Client: The target is a MIP18 family-like domain-containing protein from Streptococcus. The site is a patch of loops and helices, which my 78-residue minibinder faces with its third helix.

Target sequence: MREDIQINERALILSDQLVEVLESIHDPEIELDIYNLGLVYEIHLDETGFCKVVMTFTDAGCSCADTMPGELVAALKTIDGIEDAQVEIVWSPAWKMTRISRLGRITLGISPK

Starting binder: SREGRRIVRMVERSKRRIRREAKTPEELERMVDRLRQKILDFAEKHPDMMHTVLKLWLQVQKLYEPMMRELKKAAGLQ

In silico complex, binder last:
């Protein structure tokens, strides 16, 4: 799990499955997943199995904001131990290009040099 | 926006020029690096347009990868 995602201990137990789910959700125009784009800020799993993900978009003009939260909720609910989920979209702190992972930078050809 | 349309048009013109004029891996790398720097300069001045910046960056990557592959093959067949 990325060090810049705030995650509780209960959710951290599912980190491999959470990463796999997050990597399955892409920005359709950028062709990179939300995990490697660095759009996810927080993940919390409570004792009832309710998962809350706090995330952002690259800017307010992103057209995927309408459909991506629903896709993410559905994907999270496929994980054993997650009974229901909510995605909260925030605009503070503003996303910065420095949040793109090393793997994401290689994929996009950013700053390896 | 006007600034967004301007950078998009500049990138399109640069892509066509690169396709036409880059004949060696070194020339391609230099020309693409120059274009990348222009996109980064735009990104610094327009932090509210990062989705556009990333789309343009991906377009440049999609030009660069196959062209570099072909130019390296041409150089390695000699």
């Amino acid at each position: 799990m990325r060090e810049d995602i705030q995650i509780n201990e209960r959710a951290l137990i599912l980190s491999d499955q959470l990463v796999e789910v997050l990597e399955s959700i892409h920005d359709p125009e950028i062709e990179l997943d939300i995990y490697n784009l660095g759009l996810v800020y927080e993940i919390h799993l409570d004792e009832t199995g309710f998962c809350k993900v706090v995330m952002t978009f690259t800017d307010a003009g992103c057209s995927c904001a309408d459909t991506m939260p629903g896709e993410l909720v559905a994907a999270l609910k496929t994980i054993d131990g997650i009974e229901d989920a909510q995605v909260e979209i925030v605009w503070s702190p503003a996303w910065k290009m420095t949040r793109i992972s090393r793997l994401g930078r290689i994929t996009l050809g950013i700053s390896p040099k | 926006s006007r600034e967004g349309r301007r950078i998009v048009r500049m990138v399109e013109r640069s892509k066509r020029r690169i396709r036409r004029e880059a004949k060696t891996p070194e020339e391609l790398e230099r020309m693409v690096d120059r274009l990348r720097q222009k996109i980064l300069d735009f990104a610094e001045k327009h932090p509210d347009m990062m989705h556009t910046v990333l789309k343009l960056w991906l377009q440049v990557q999609k030009l660069y990868e196959p062209m570099m592959r072909e130019l390296k093959k041409a150089a390695g067949l000699q």

Consultant: Every structure and every effect on binding we discuss is computed rather than measured. Each step is made from, and compared with, the best design so far, which I call the baseline.

Client: The opening step is K72R, in helix 3. The binder's Lys72 has no lasting contact with the target. What happens?

Consultant: Predicted binding is essentially unchanged, and the baseline stays. Arg72 makes no lasting contact either, so this probably just trades one positive charge for another outside the interface.

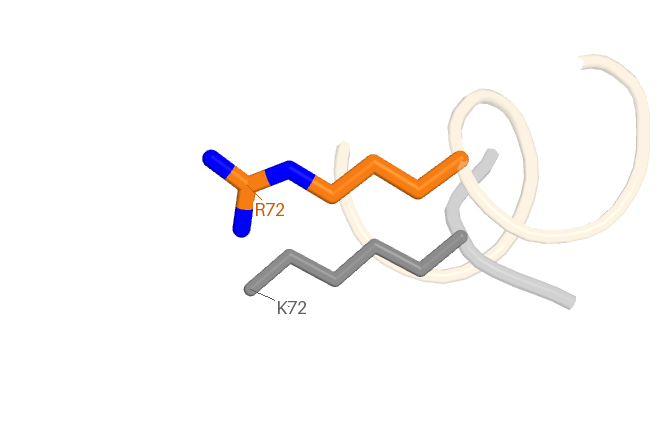
K72R is shown with the old side chain in gray and the new in orange; target residues, blue in these close-ups, are too distant to appear here. Each close-up shows one of several predicted models, with close polar atoms joined by dashes; the discussion ignores those that don't recur across predictions.

Client: What about K55V? Lys55, in helix 3, lies against the target's Glu29 and forms a salt bridge with it.

Consultant: It ranks about level and is not kept. Val55 still touches Glu29 but cannot pair with its charge, and the binder's Trp57 loses its packing against the target's Gly109. The salt bridge seems to add little, as is common for charge pairs exposed to water.

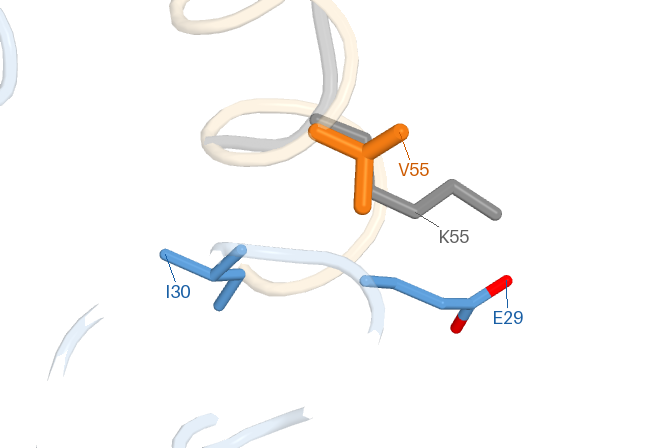
K55V is shown with the target's Glu29 and Ile30.

Client: Next, the binder takes E29A, R36Y, D48E and L54E together. Its Glu29 and Arg36, in helix 2, and Asp48, in a loop, only graze the target's Lys113, Gly109 and Asp59, respectively. Its Leu54, in helix 3, rests against the target's Ile30 and Trp95.

Consultant: This variant ranks far worse and is dropped. It has no reliable predicted placement on the target, so I cannot describe new contacts. L54E is my suspect, since burying a charge among hydrophobic side chains is costly, but the four substitutions cannot be separated here.

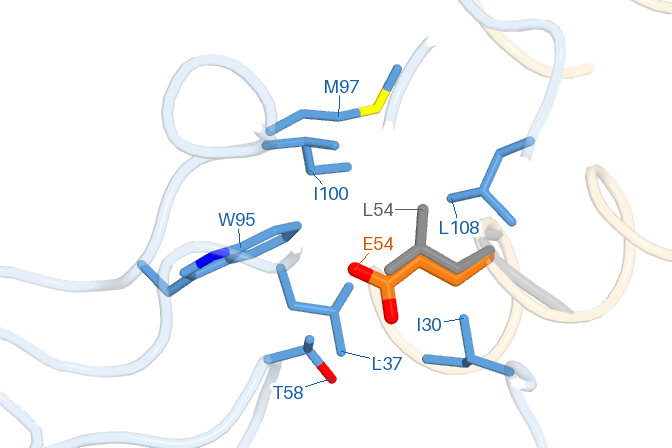
L54E is laid onto the earlier design's pose, among target residues including Ile30, Leu37 and Trp95.

Client: And R36H alone, replacing the arginine that brushes the target's Gly109?

Consultant: It scores about the same, so Arg36 stays. His36 has no consistent target contact, and the binder's Trp57 and Gln61 lose packing around the target's Leu108 and Gly109. The contacts do not explain why those losses cost so little.

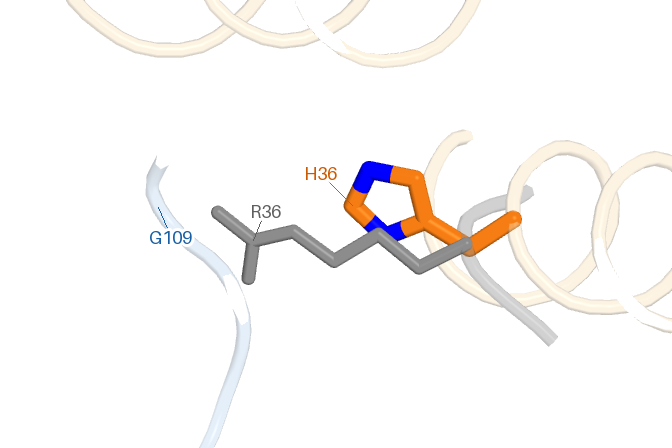
R36H is shown beside the target's Gly109.

Client: Then comes H51I. His51, in helix 3, hydrogen-bonds to the target's Asp27, touches its Glu29, Ile30 and Cys62, and makes a backbone hydrogen bond to its Asp59.

Consultant: Predicted binding is greatly reduced, and the substitution is discarded. The binder can no longer be placed with confidence. Isoleucine's branched hydrocarbon side chain cannot hydrogen-bond, so it likely suits this acidic loop much less than histidine's flat, polar ring.

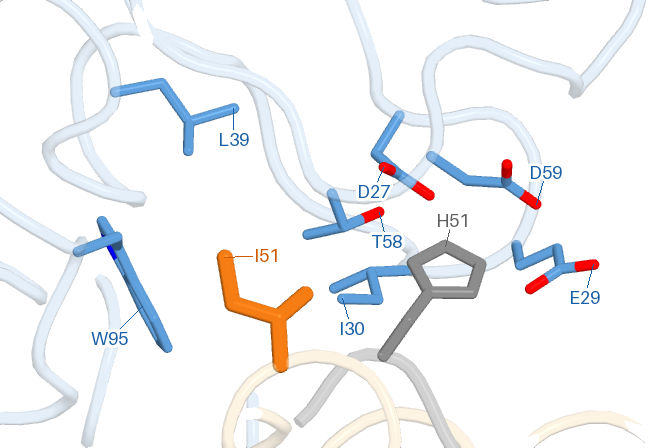
H51I is shown with target residues including Asp27, Glu29, Ile30 and Asp59.

Client: How does L40F fare? Leu40, in helix 2, only just reaches the target's Met97.

Consultant: The modelled interface improves, making this the baseline. Phe40 itself has no persistent target contact. However, the binder's Arg36 gains a hydrogen bond to the target's Gly109 backbone, and its Leu58 meets the target's Leu108. Its Trp57 picks up the target's Met97, while losing packing against Leu108 and Gly109 and a hydrogen bond to the Leu108 backbone. The benefit may be indirect, with the larger ring shifting how the helices sit.

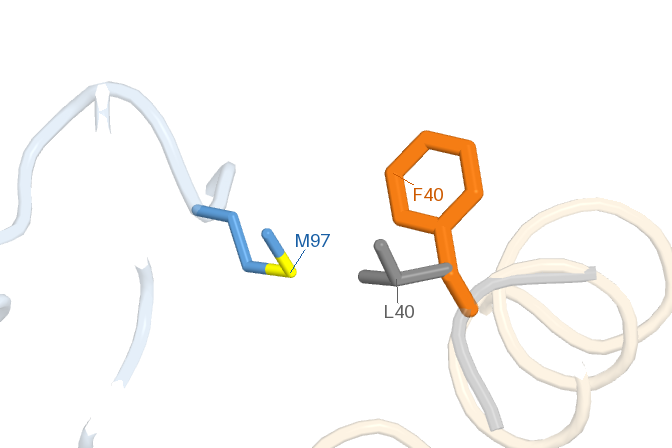
L40F is shown near the target's Met97.

Client: Now W57L, in helix 3. In this baseline, Trp57 lies against the target's Met97 and Ile110.

Consultant: That ranks better and is carried forward. Leu57 keeps the contact with Ile110, which the binder's Phe40 now also reaches, while its Leu54 loses a contact with the target's Thr58. A smaller hydrophobic side chain plausibly fits this surface more easily than the bulky indole.

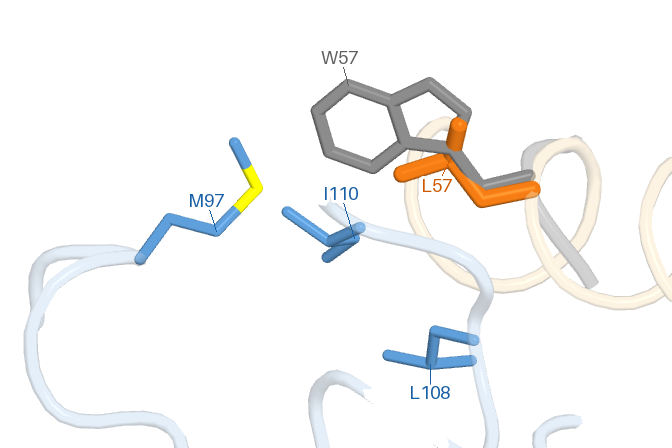
W57L is shown with the target's Met97, Leu108 and Ile110.

Client: What does Q61N do? Gln61, in helix 3, sits against the target's Leu108 and Gly109.

Consultant: It leaves predicted binding about the same, so Gln61 remains. Asn61 keeps both contacts and hydrogen-bonds to the backbone of the target's Thr107. The shorter amide appears to be an adequate stand-in, though the new bond brings no clear advantage.

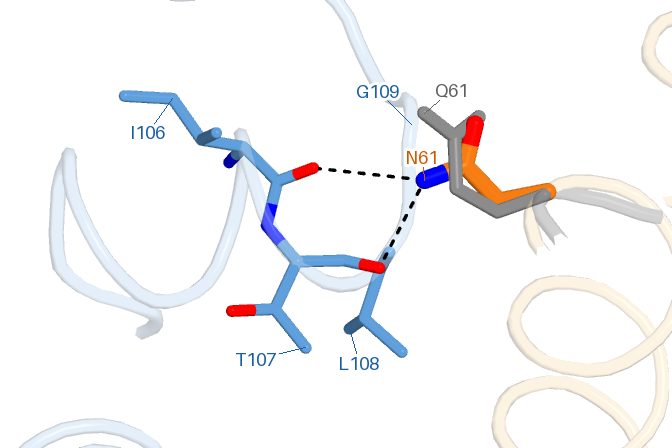
Q61N is shown with the target's Ile106, Thr107, Leu108 and Gly109.

Client: And Q61L, starting from that same glutamine and its contacts?

Consultant: It scores below the baseline and is set aside. Leu61 still touches the target's Leu108 and Gly109, so the contacts alone do not explain the drop. Since asparagine is tolerated, I infer that the target's backbone here prefers a polar neighbour.

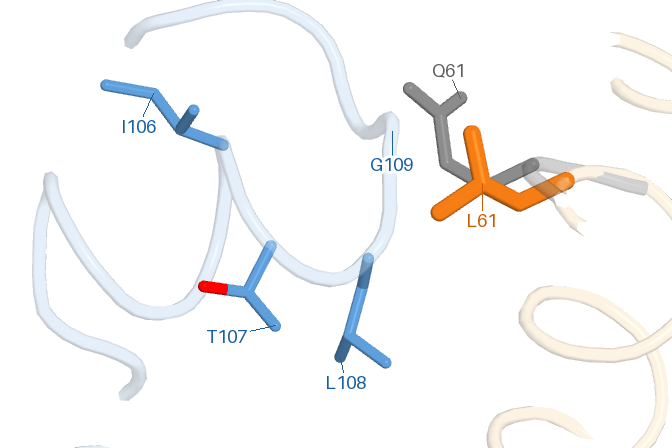
Q61L is shown beside the target's stretch from Ile106 to Gly109.

Client: The next step combines K15M, L28A, F40L and E65L. The binder's Lys15, Leu28 and Glu65, in helices 1, 2 and 3 respectively, have no regular target contact. Its Phe40 touches the target's Met97 and Ile110.

Consultant: Together they are expected to help, and all four enter the baseline. Met15, Ala28 and Leu65 likewise make no regular contact. The restored Leu40 rests on Met97, and the binder's Gln61 gains a hydrogen bond to the target's Ile106 backbone. Altered packing within the binder may be responsible, but no single substitution can take the credit. Phenylalanine at position 40 is evidently dispensable in this setting.

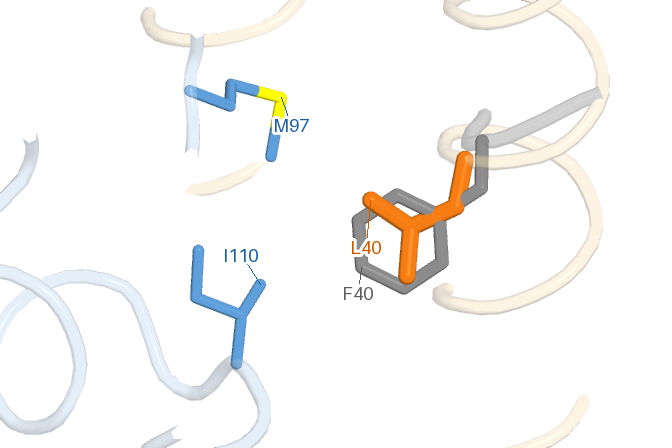
F40L is shown with the target's Met97 and Ile110.

Client: What about H51V? His51 still has its hydrogen bonds to the target's Asp27 and Asp59, and nestles against Asp27, Glu29, Ile30 and Cys62 there.

Consultant: The modelled interface deteriorates sharply, so histidine stays. Val51 touches only the target's Glu29 and Asp59, without either hydrogen bond. The binder's Met50 also loses its backbone bond to Asp59, and its Leu58 leaves the target's Glu31. Its Leu54 and Leu57 now reach the target's Leu108, but that apparently cannot replace the polar anchoring, which fits the isoleucine result.

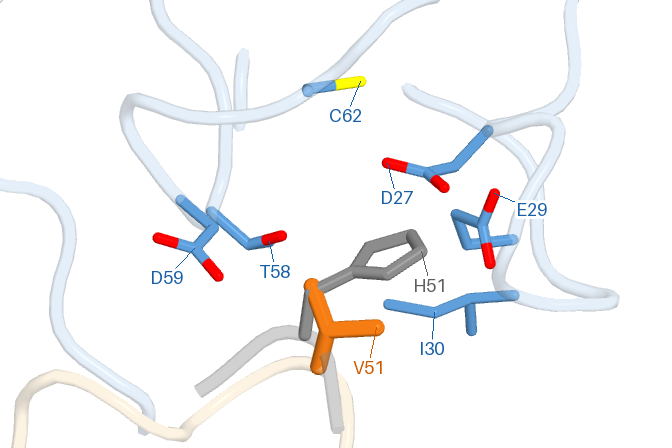
H51V is shown with target residues including Asp27, Glu29, Asp59 and Cys62.

Client: Next is K73R, in helix 3, where Lys73 makes no sustained contact with the target.

Consultant: The ranking hardly moves, and the baseline holds. Arg73 finds no partner on the target either, and the binder's Gln61 loses contact with the target's Gly109. As at position 72, a conservative substitution away from the site seems to matter little.

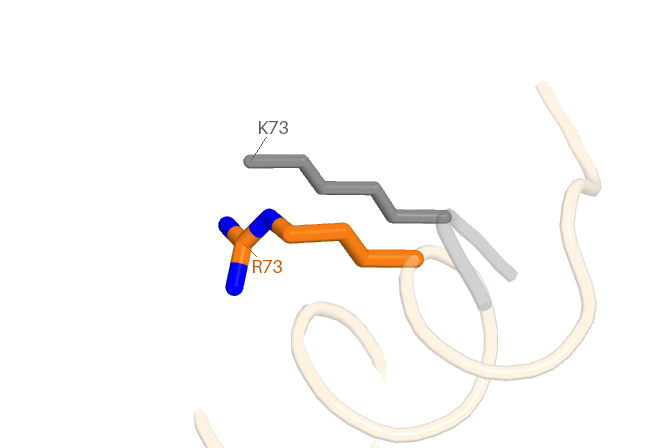
K73R is shown with no target residue near enough to draw.

Client: How about Q61I? Gln61 now hydrogen-bonds to the target's Ile106 backbone, besides touching its Leu108 and Gly109.

Consultant: That is expected to hurt and is not adopted. Ile61 merely skims the target's Thr107, Leu108 and Gly109, and the hydrogen bond is gone. With both leucine and isoleucine falling short, the likely preference is for an amide that can bond to the target's backbone.

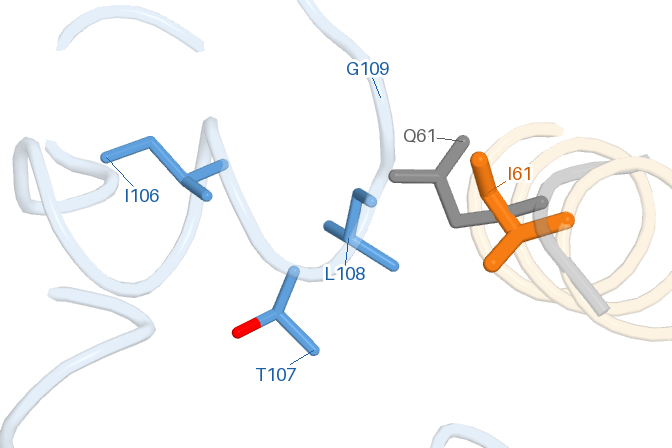
Q61I is shown with the target's Ile106, Thr107, Leu108 and Gly109.

Client: And H51R? It replaces the histidine that bonds to the target's Asp27 and Asp59 and touches its Glu29, Ile30 and Cys62.

Consultant: It ranks worse, leaving the baseline as it is. Arg51 forms salt bridges with Asp27 and Glu29, keeps the backbone bond to Asp59, and lies against Glu29, Asp59 and Cys62, but no longer Ile30. Elsewhere, the binder's Leu57 gains the target's Leu108, and its Gln61 loses the target's Gly109. Complementing the acidic loop may explain why arginine costs less than valine or isoleucine, while histidine's compact ring probably fits more closely.

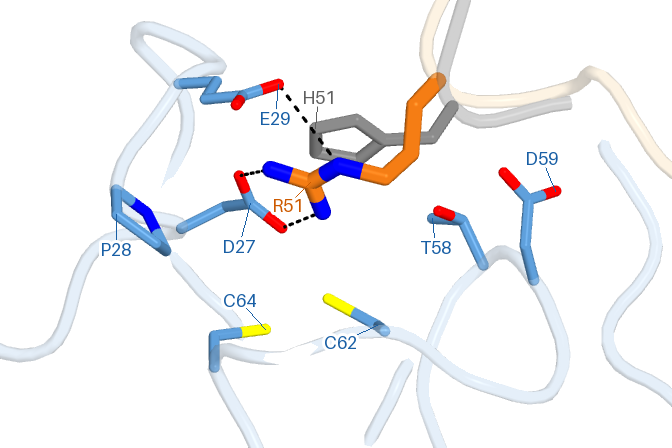
H51R is shown among target residues including Asp27, Glu29, Asp59 and Cys62.

Client: What happens with L54F? Leu54 sits against the target's Ile30 and Trp95.

Consultant: It scores far below the baseline and is rejected. Phe54 keeps both partners and also reaches the target's Leu37, Thr58, Ile100 and Leu108, while the binder's Leu58 loses the target's Glu31. The ring may crowd a space suited to leucine and disturb the seating of the helix. Touching more residues need not mean fitting better.

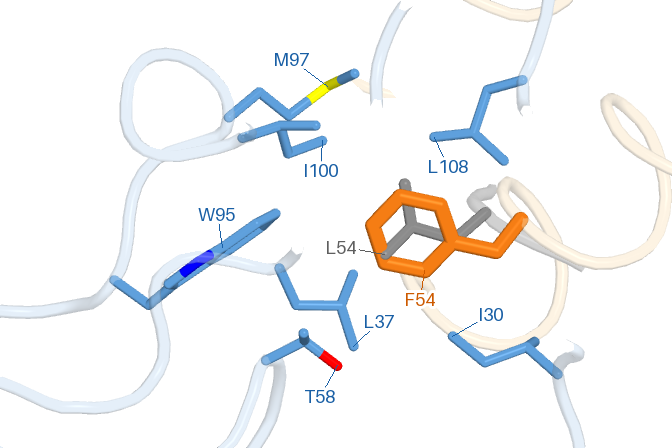
L54F is shown with target residues including Ile30, Leu37, Trp95 and Ile100.

Client: Then M50R, in helix 3. Met50 lies against the target's Thr58, Trp95 and Met97, with a backbone hydrogen bond to its Asp59.

Consultant: Predicted binding is reduced, so Met50 is retained. Arg50 keeps the Asp59 bond and the Trp95 contact, and adds a hydrogen bond to the Trp95 backbone. It gives up Thr58 and Met97, although the binder's Val53 now meets the latter. This largely nonpolar patch presumably suits methionine better than a charged group.

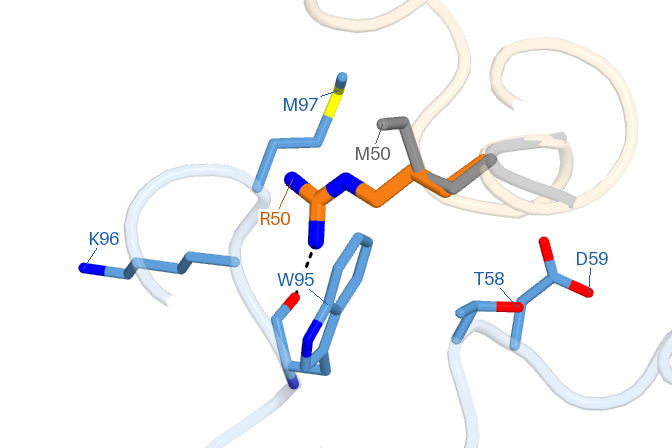
M50R is shown with target residues including Thr58, Asp59, Trp95 and Met97.

Client: What of R36M? In this baseline, Arg36 touches the target's Gly109 and hydrogen-bonds to its backbone.

Consultant: The modelled interface deteriorates, and arginine stays. Met36 still touches Gly109, but without the bond. The binder's Gln61 also loses its bond to the target's Ile106, while its Leu57 gains the target's Leu108. The lost hydrogen bonds are the likely cost. That fits the neutral R36H step, whose baseline has neither bond to lose.

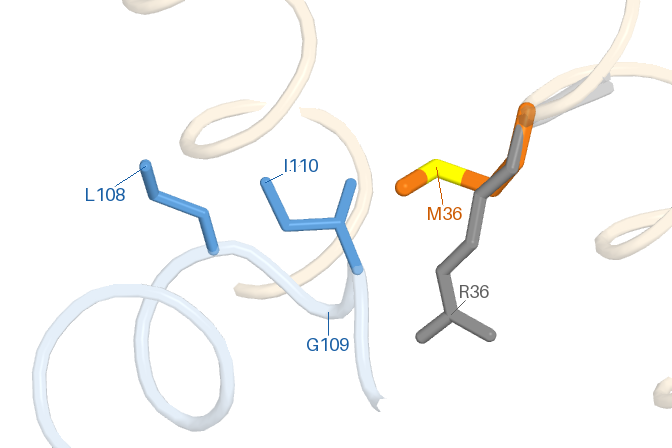
R36M is shown with the target's Leu108, Gly109 and Ile110.

Client: And V53I? Val53, in helix 3, has only a glancing contact with the target's Met97.

Consultant: It scores about level with the baseline and is not taken up. Ile53 touches Met97 just as lightly, so the extra carbon seems to fill no useful space.

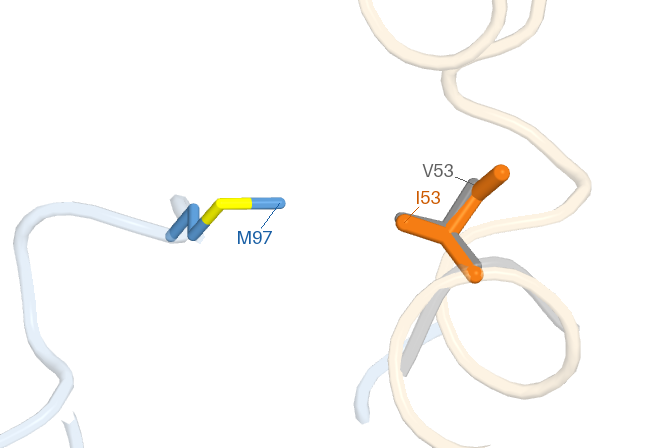
V53I is shown beside the target's Met97.

Client: Which design comes out best overall?

Consultant: The baseline carrying K15M, L28A, W57L and E65L, with position 40 back at leucine. It ranks far better than the start, and its interface is predicted with confidence.

Final binder: SREGRRIVRMVERSMRRIRREAKTPEEAERMVDRLRQKILDFAEKHPDMMHTVLKLLLQVQKLYLPMMRELKKAAGLQ

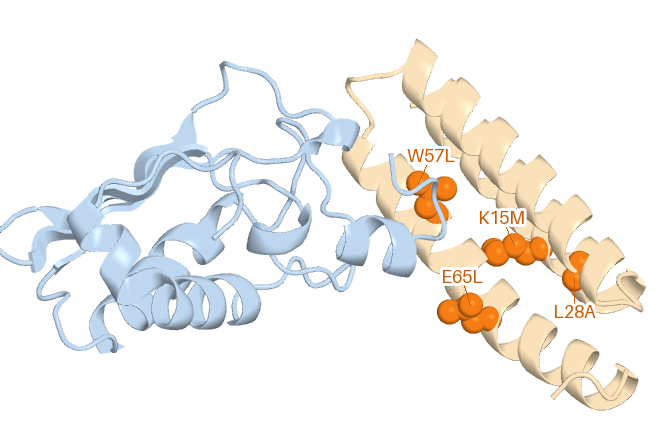
The whole final complex is shown with the target in pale blue, the binder in pale orange and the side chains that differ from the start as orange spheres.

Client: So what does this target want from a binder?

Consultant: The predictions favor a helix with polar anchors on either side of a modestly sized hydrophobic centre. They favor His51 at the target's acidic loop around Asp27, Met50 against its Trp95 and Met97, and Leu54 against its Ile30 and Trp95. Leucine is preferred to tryptophan at binder position 57, beside the target's Ile110. An amide at binder position 61 and Arg36 from helix 2 supply hydrogen bonds to the target's backbone between Ile106 and Gly109.

The binder's Leu40 and Leu58 add packing, and its Lys55 and Lys62 pair with the target's Glu29 and Glu31. The Lys55 salt bridge looks dispensable, while binder positions 58 and 62 are untested.

On the binder, the predictions argue against branched hydrophobic residues or arginine at 51, phenylalanine and probably a negative charge at 54, arginine at 50, leucine or isoleucine at 61, and methionine at 36.